A tryptophan, set in a loop between an arginine and a tyrosine, is the most distinctive residue of this site on 8-oxo-dGTP diphosphatase from Actinomycetes. The binder is a nanobody. However plausible they look, the structures and binding effects described here are computed, not measured.

Target sequence: MTAHHDVAGVPVRGTAVLVGHRLPERRWYPDVWDLPGGHVEPGEDEPAALARELREEVGVVPRGPAPLARLEDGELCLSLRGVRAWDGEPRNLQPHEHDELRCVTAAGLPGLRLAHPACVGVLQRAVAGGG

Starting nanobody: QVQLQESGGGLVQPGGSLRLSCAASGFTFSNFWMSWVRQAPGEGREWVSTILFDDGPPYYADSVKGRFTIARDNVKNTLYLLMDSLKSDDTAVYYCARIYPFSPRPDYWGQGTQVTVSS

Here is the predicted structure of the unmutated complex.
Amino acid sequence: MTAHHDVAGVPVRGTAVLVGHRLPERRWYPDVWDLPGGHVEPGEDEPAALARELREEVGVVPRGPAPLARLEDGELCLSLRGVRAWDGEPRNLQPHEHDELRCVTAAGLPGLRLAHPACVGVLQRAVAGGG
Amino acid sequence: QVQLQESGGGLVQPGGSLRLSCAASGFTFSNFWMSWVRQAPGEGREWVSTILFDDGPPYYADSVKGRFTIARDNVKNTLYLLMDSLKSDDTAVYYCARIYPFSPRPDYWGQGTQVTVSS
Repeated sequence: MTAHHDVAGVPVRGTAVLVGHRLPERRWYPDVWDLPGGHVEPGEDEPAALARELREEVGVVPRGPAPLARLEDGELCLSLRGVRAWDGEPRNLQPHEHDELRCVTAAGLPGLRLAHPACVGVLQRAVAGGG
Repeated sequence: QVQLQESGGGLVQPGGSLRLSCAASGFTFSNFWMSWVRQAPGEGREWVSTILFDDGPPYYADSVKGRFTIARDNVKNTLYLLMDSLKSDDTAVYYCARIYPFSPRPDYWGQGTQVTVSS
């Protein structure tokens, strides 16, 4: 089985993070909220993959994304990177994958069903001001 | 290495019940969504149910909704499928599958356990 090597961004503006709601009709990946990101392609490093994914999904160019967390399990790696500065205004450029983008504060996070449990702590730390 | 081992299949009459188990090892079970998928002879694989890692409701295919219950035990690293009101159409090999949250498809499968519903 080929390992997964993925990168996702945690875009933070003030005390809010940007998350996307997946379309409810996707059977294997149902009604949940996730972060912008995707697979690290052959020949890319993580910053390059993140920049490509943010441009494609939300139309922004990140400036200085920083390591925030890594989730490793065997041959699987998900790298989460904080994004506190970017060029452009976020828009939903992949409406076939997500039906909503939302900026969510700490008060709103408990109401979200997130795609990965480790992301709960990461998002809480990000909205608390990036410690 | 990732291992998924199903058990609990067997022969049952229509209207009967079975409980399937899937023992998981080689990965952090609580970090993954888990699914049951079945394959009837000569058919493609059919998604049955998915359970996430939180306390929210699981998801079910329309063909099993109200009759099947998926559950997980993150202490014992075990996935369950409680099947009630079984029908002949439920006859299949049932597979346990691991779902990685950033991939909408299973990345590991068990060997399967046979369920046969026959009068």

Numbering runs sequentially along each chain, not by an antibody scheme. Initially, binder V37, W47, I99 and P106 surround that tryptophan, target W28. Each mutant is built on the running best and compared with it.

## Mutant 1: F27G+N31D

Neither F27 nor N31, in the binder's CDR1, touches the target consistently. Under F27G+N31D, predicted affinity moves downward. The mutant cannot be placed reliably, so contacts offer no explanation, though losing the phenylalanine may loosen the loop.

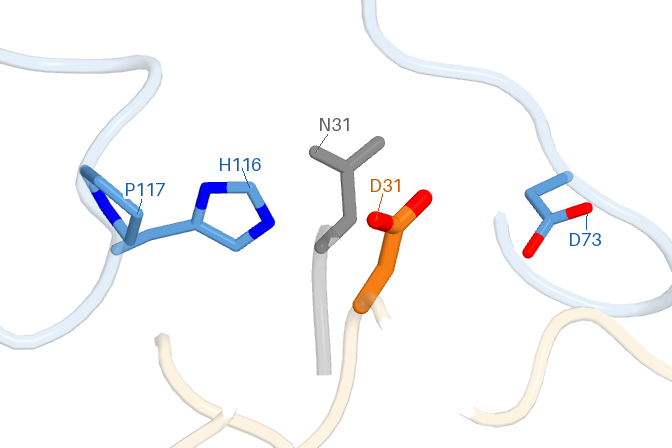
N31D is shown near target D73, H116 and P117, with the old side chain gray, the new one orange and target residues blue. Here and below, any dashes link polar atoms that lie close in one sampled model; the discussion ignores those that don't recur across predictions.

## Mutant 2: T28R+F32Y

In CDR1, T28 hydrogen-bonds to target D73 and F32 rests against target L76. The predicted outcome of T28R+F32Y is essentially no change, and the pair is set aside. The arginine only grazes D73, while the tyrosine hydrogen-bonds to target E75, perhaps an even trade.

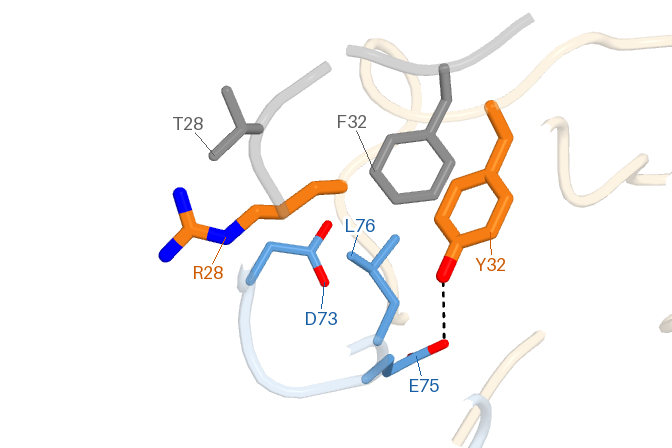
T28R and F32Y appear beside target D73, E75 and L76.

## Mutant 3: P106I+D107L

In CDR3, P106 lies against target W28 and D107 hydrogen-bonds to target H4. P106I+D107L is a predicted loss for binding. No dependable pose emerges, but leucine's side chain cannot form that bond, and removing proline may relax the loop.

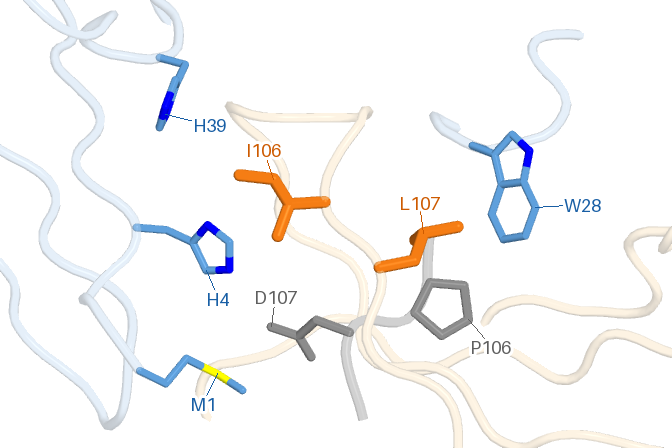
P106I and D107L appear with target H4, W28 and H39.

## Mutant 4: N31W+F32Y

Binder N31 has no lasting partner, while F32 touches target L76. The computed verdict on N31W+F32Y is probably a gain in affinity, and it becomes the running best. The tryptophan spreads across target L71, E72, D73 and L76, while the tyrosine makes only light contact. The broad indole is the likelier contributor, although it is not tested alone.

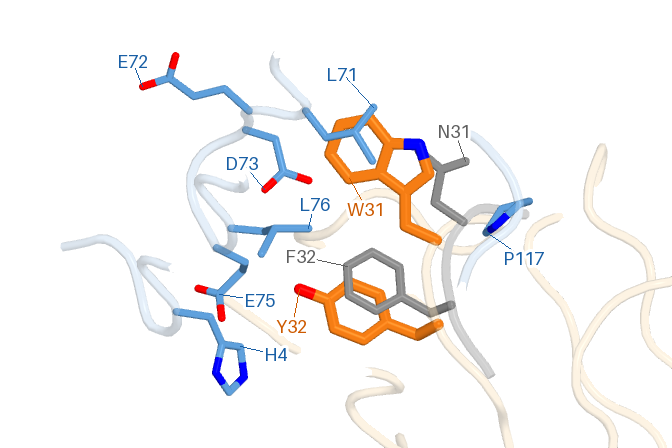
N31W and F32Y are shown with target L71, E72, D73 and L76.

## Mutant 5: L52F+Y100N

L52 in CDR2 touches target P30 and R113. Y100 in CDR3 lies against target H4, D6 and L76, hydrogen-bonding to D6. Under L52F+Y100N, modelled affinity falls. The phenylalanine meets target V32 and R113, but the asparagine loses D6 and only skims H4 and L76, so it is probably too short.

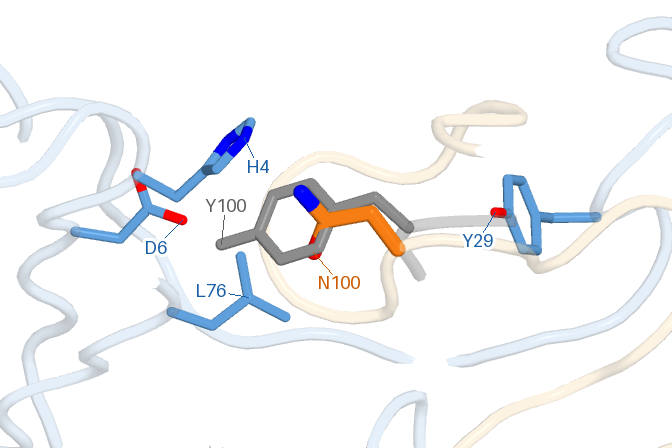
Y100N is shown among target H4, D6, Y29 and L76.

## Mutant 6: G56D+Y100N

G56 in CDR2 brushes target R113, and binder Y100 again starts against target H4, D6 and L76. The predicted outcome of G56D+Y100N is a large loss, with no reliable pose. Beyond the missing ring, aspartate may strain a turn that suits glycine, despite the nearby positive charge.

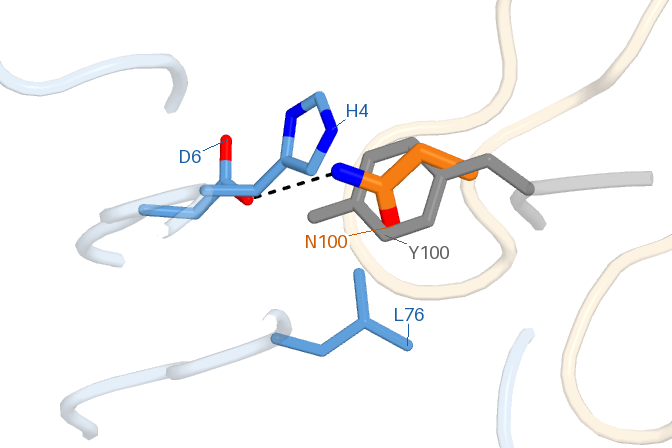
Y100N appears with target H4, D6 and L76.

## Mutant 7: Y32M+Y100Q

Binder Y32 lightly touches target H4, E75 and L76, while Y100 holds its bond to target D6. Y32M+Y100Q is a loss for predicted binding. The binder's placement becomes uncertain, possibly because both rings leave the same patch.

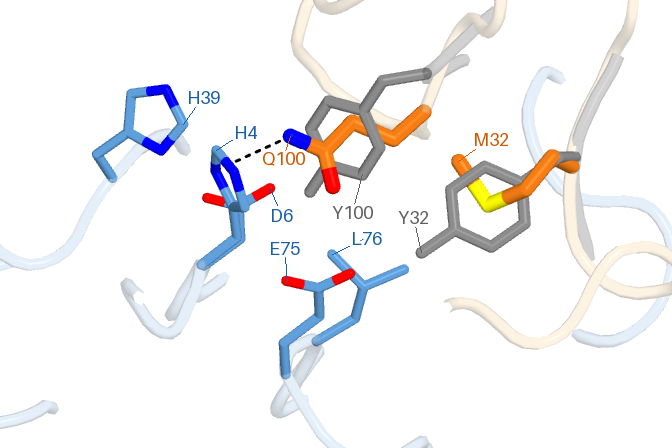
Y32M and Y100Q are shown near target H4, D6, E75 and L76.

## Mutant 8: R98N+Y100F

In CDR3, R98 forms a salt bridge with target E75, and Y100 bonds to target D6. R98N+Y100F reads as a probable loss in computed affinity. No trustworthy pose results. Removing the charge and the hydroxyl presumably breaks both polar links, but their costs cannot be separated.

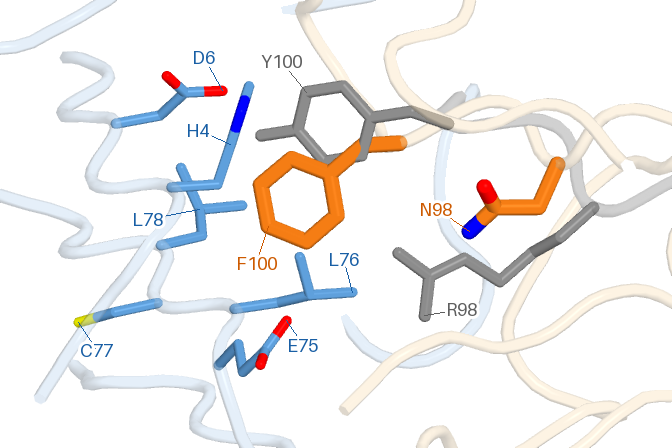
R98N and Y100F appear with target H4, D6, E75 and L76.

## Mutant 9: W33G+P104L

W33 in CDR1 touches target V32 and A115, bonding to the latter's backbone, and P104 in CDR3 rests on target Y29. Under W33G+P104L, predicted affinity moves upward, giving a new running best.

Both new residues make only glancing contact, but the binder shifts. Its W31 trades target L76 for A118, its Y32 bonds to target D73, and its S35 meets target W28. Removing the bulky indole may let the whole face settle differently.

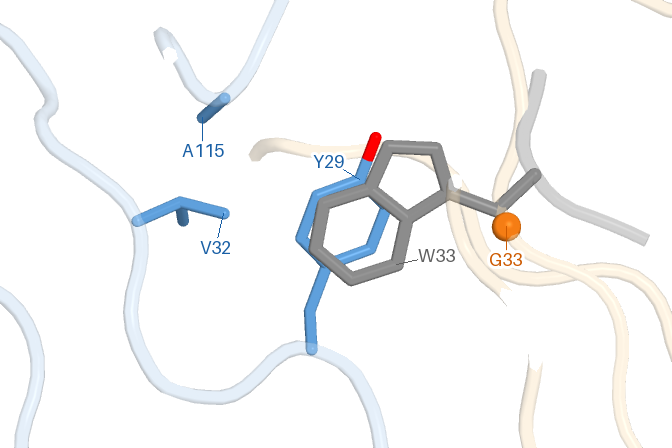
W33G is shown beside target Y29, V32 and A115.

## Mutant 10: P101K+R105G

In CDR3, P101 touches target Y29, A115 and H116 and bonds through its backbone to target R22, while R105 grazes target W28. The predicted outcome of P101K+R105G is an improvement, and both mutations are carried forward.

The lysine keeps Y29 and forms a salt bridge with target D34, while the glycine stays marginal. The backbones of binder G33 and I99 now hydrogen-bond to Y29. Charge pairing and a closer backbone fit may both help.

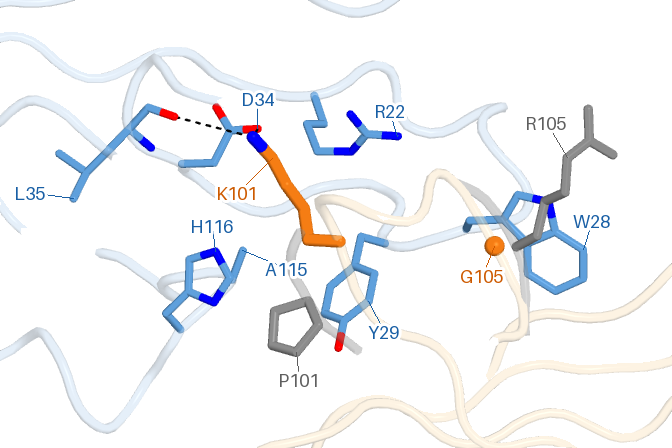
P101K and R105G appear with target R22, W28, Y29 and D34.

## Mutant 11: L52I+I99G

Binder L52 touches target Y29, and I99 in CDR3 lies against both target W28 and Y29. L52I+I99G is a modelled loss for binding. The new isoleucine adds target P30 and V32, but the glycine gives up W28 and scarcely reaches Y29. Uncovering these rings is the likely cost.

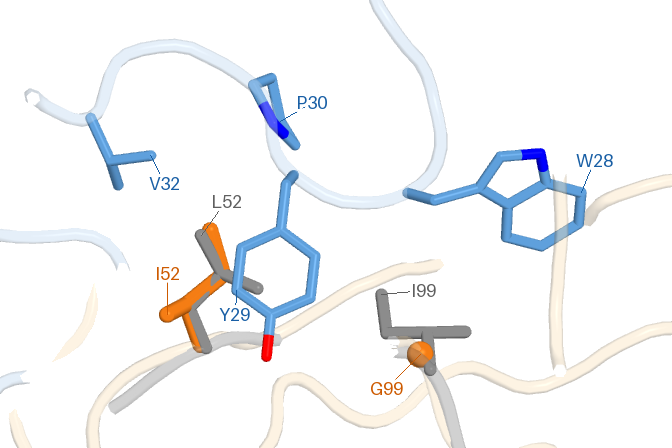
L52I and I99G are shown with target W28, Y29, P30 and V32.

## Mutant 12: T50F+L104P

T50 in CDR2 only skims target R27 and W28, and binder L104 likewise skims W28. T50F+L104P is probably a gain in predicted affinity, and becomes the running best. The phenylalanine lies against target W28, Y29 and P30, while the restored proline remains peripheral. The added ring plausibly fills space that threonine leaves open.

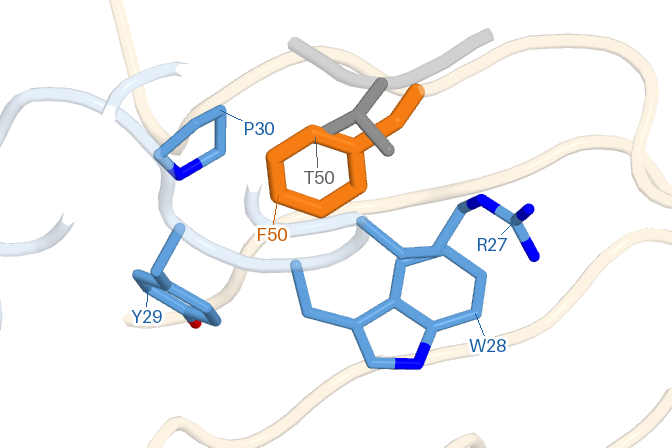
T50F appears beside target R27, W28, Y29 and P30.

## Mutant 13: L52I+K101H

Binder L52 touches target Y29. Binder K101 pairs with target D34 but also sits near the positive target R22. Under L52I+K101H, computed affinity rises, and both mutations are kept.

The histidine contacts target Y29, A115 and H116, the isoleucine adds target V32, and binder F53 and G56 engage target R113. Less repulsion and a better CDR2 fit may outweigh the lost salt bridge.

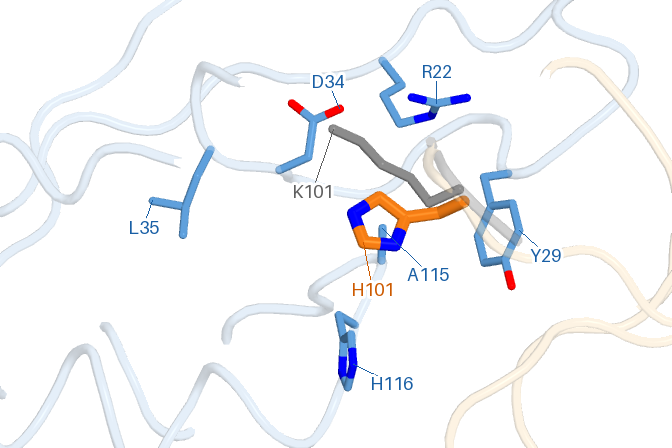
K101H is shown among target R22, Y29, D34, A115 and H116.

## Mutant 14: I52T+H101I

Binder I52 and H101 both touch target Y29, and respectively reach target V32 and the A115–H116 segment. The predicted outcome of I52T+H101I is a large loss. The threonine lets go of Y29, and the new isoleucine exchanges H116 for target R22. Poorer enclosure of the tyrosine and loss of the flat imidazole may both matter.

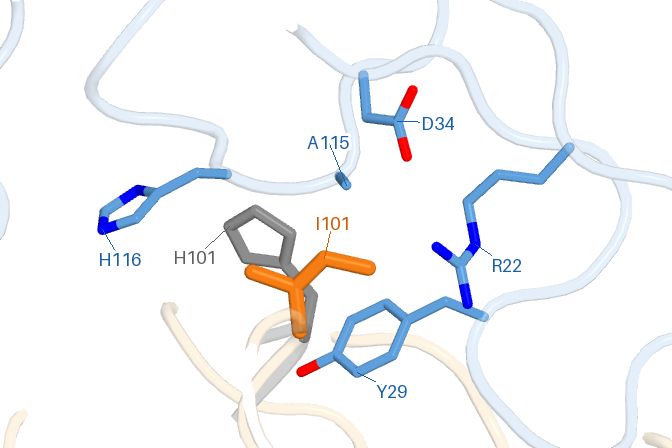
H101I appears with target R22, Y29, A115 and H116.

## Mutant 15: W31N+I52V

Binder W31 spans target L71, E72, D73, H116 and A118, while I52 touches target Y29 and V32. W31N+I52V is a predicted loss for binding. The asparagine retains only H116 and the valine only Y29, suggesting that the smaller side chains cover too little surface.

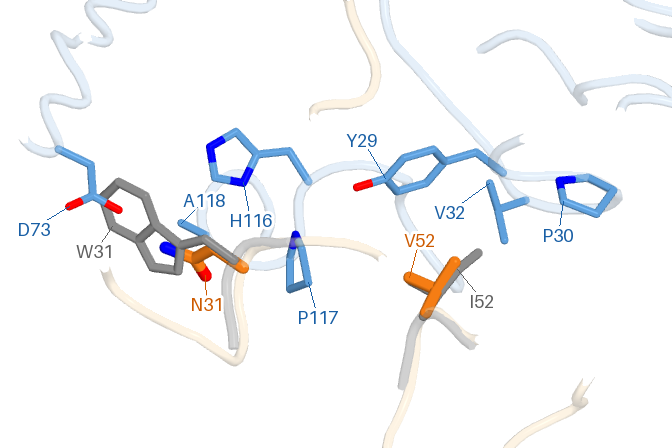
W31N and I52V are shown with target Y29, V32, D73, H116 and A118.

## Mutant 16: F27R+G105I

Binder F27 brushes target D73, and G105 brushes target W28. The computed reading of F27R+G105I is probably a loss in affinity. Neither replacement gains a firm contact, and binder Y32 no longer rests against target D73 and L76. CDR1 may be disturbed, though new contacts elsewhere leave the cause unclear.

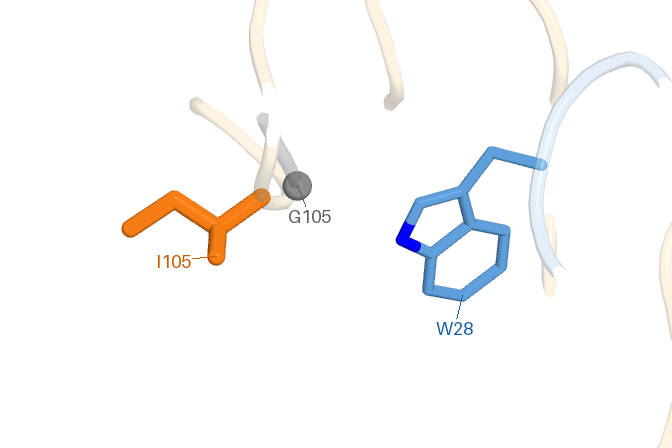
G105I appears beside target W28.

## Mutant 17: S30T+P106Y

S30 in CDR1 grazes target P117, and binder P106 rests on target W28. Under S30T+P106Y, predicted affinity drops steeply. The threonine stays marginal, the tyrosine finds no stable partner, and binder S35 also loses W28. The compact proline probably helps shape the tryptophan's seat.

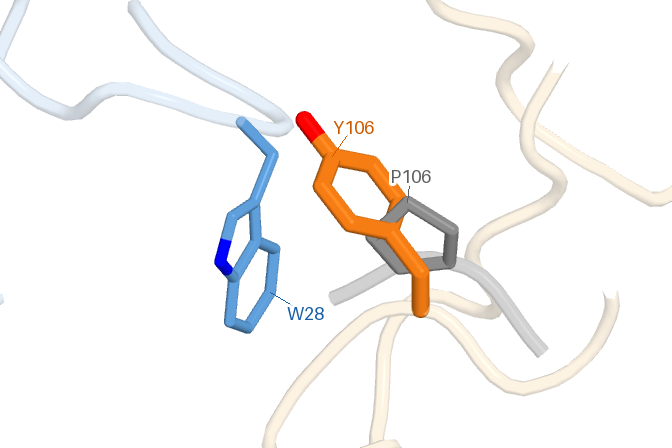
P106Y is shown with target W28.

## What the target wants

The overall best is mutant 13, predicted to bind far better than the start. It carries N31W+F32Y+W33G+T50F+L52I+P101H+R105G.

Final nanobody: QVQLQESGGGLVQPGGSLRLSCAASGFTFSWYGMSWVRQAPGEGREWVSFIIFDDGPPYYADSVKGRFTIARDNVKNTLYLLMDSLKSDDTAVYYCARIYHFSPGPDYWGQGTQVTVSS

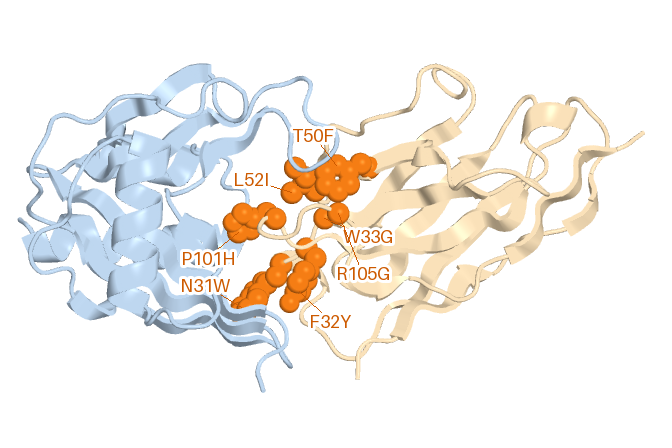
The final complex shows the target in pale blue and the binder in pale orange, with side chains that differ from the start as orange spheres.

The predictions favor a close, largely nonpolar enclosure of target W28 and Y29. The binder supplies it with aromatic W47 and F50, branched I52 and I99, compact P106 and histidine at 101, while glycine at 33 leaves room for a backbone hydrogen bond. Around this core, they favor a broad aromatic at binder position 31 against target L71–D73, and tyrosine at 100 against target H4 and L76. Binder F102 covers target G37, G38 and L78. Polar links join binder T28 and Y32 to target D73, and binder D55 and G56 to target R113.

Because the mutations come in pairs, single-position rules remain inferences. The predictions argue against shrinking binder W31, I52 or I99, replacing F27, Y100 or P106, and putting aspartate at 56. Near target R22, they lean toward histidine over a fully charged lysine, even at the price of a salt bridge.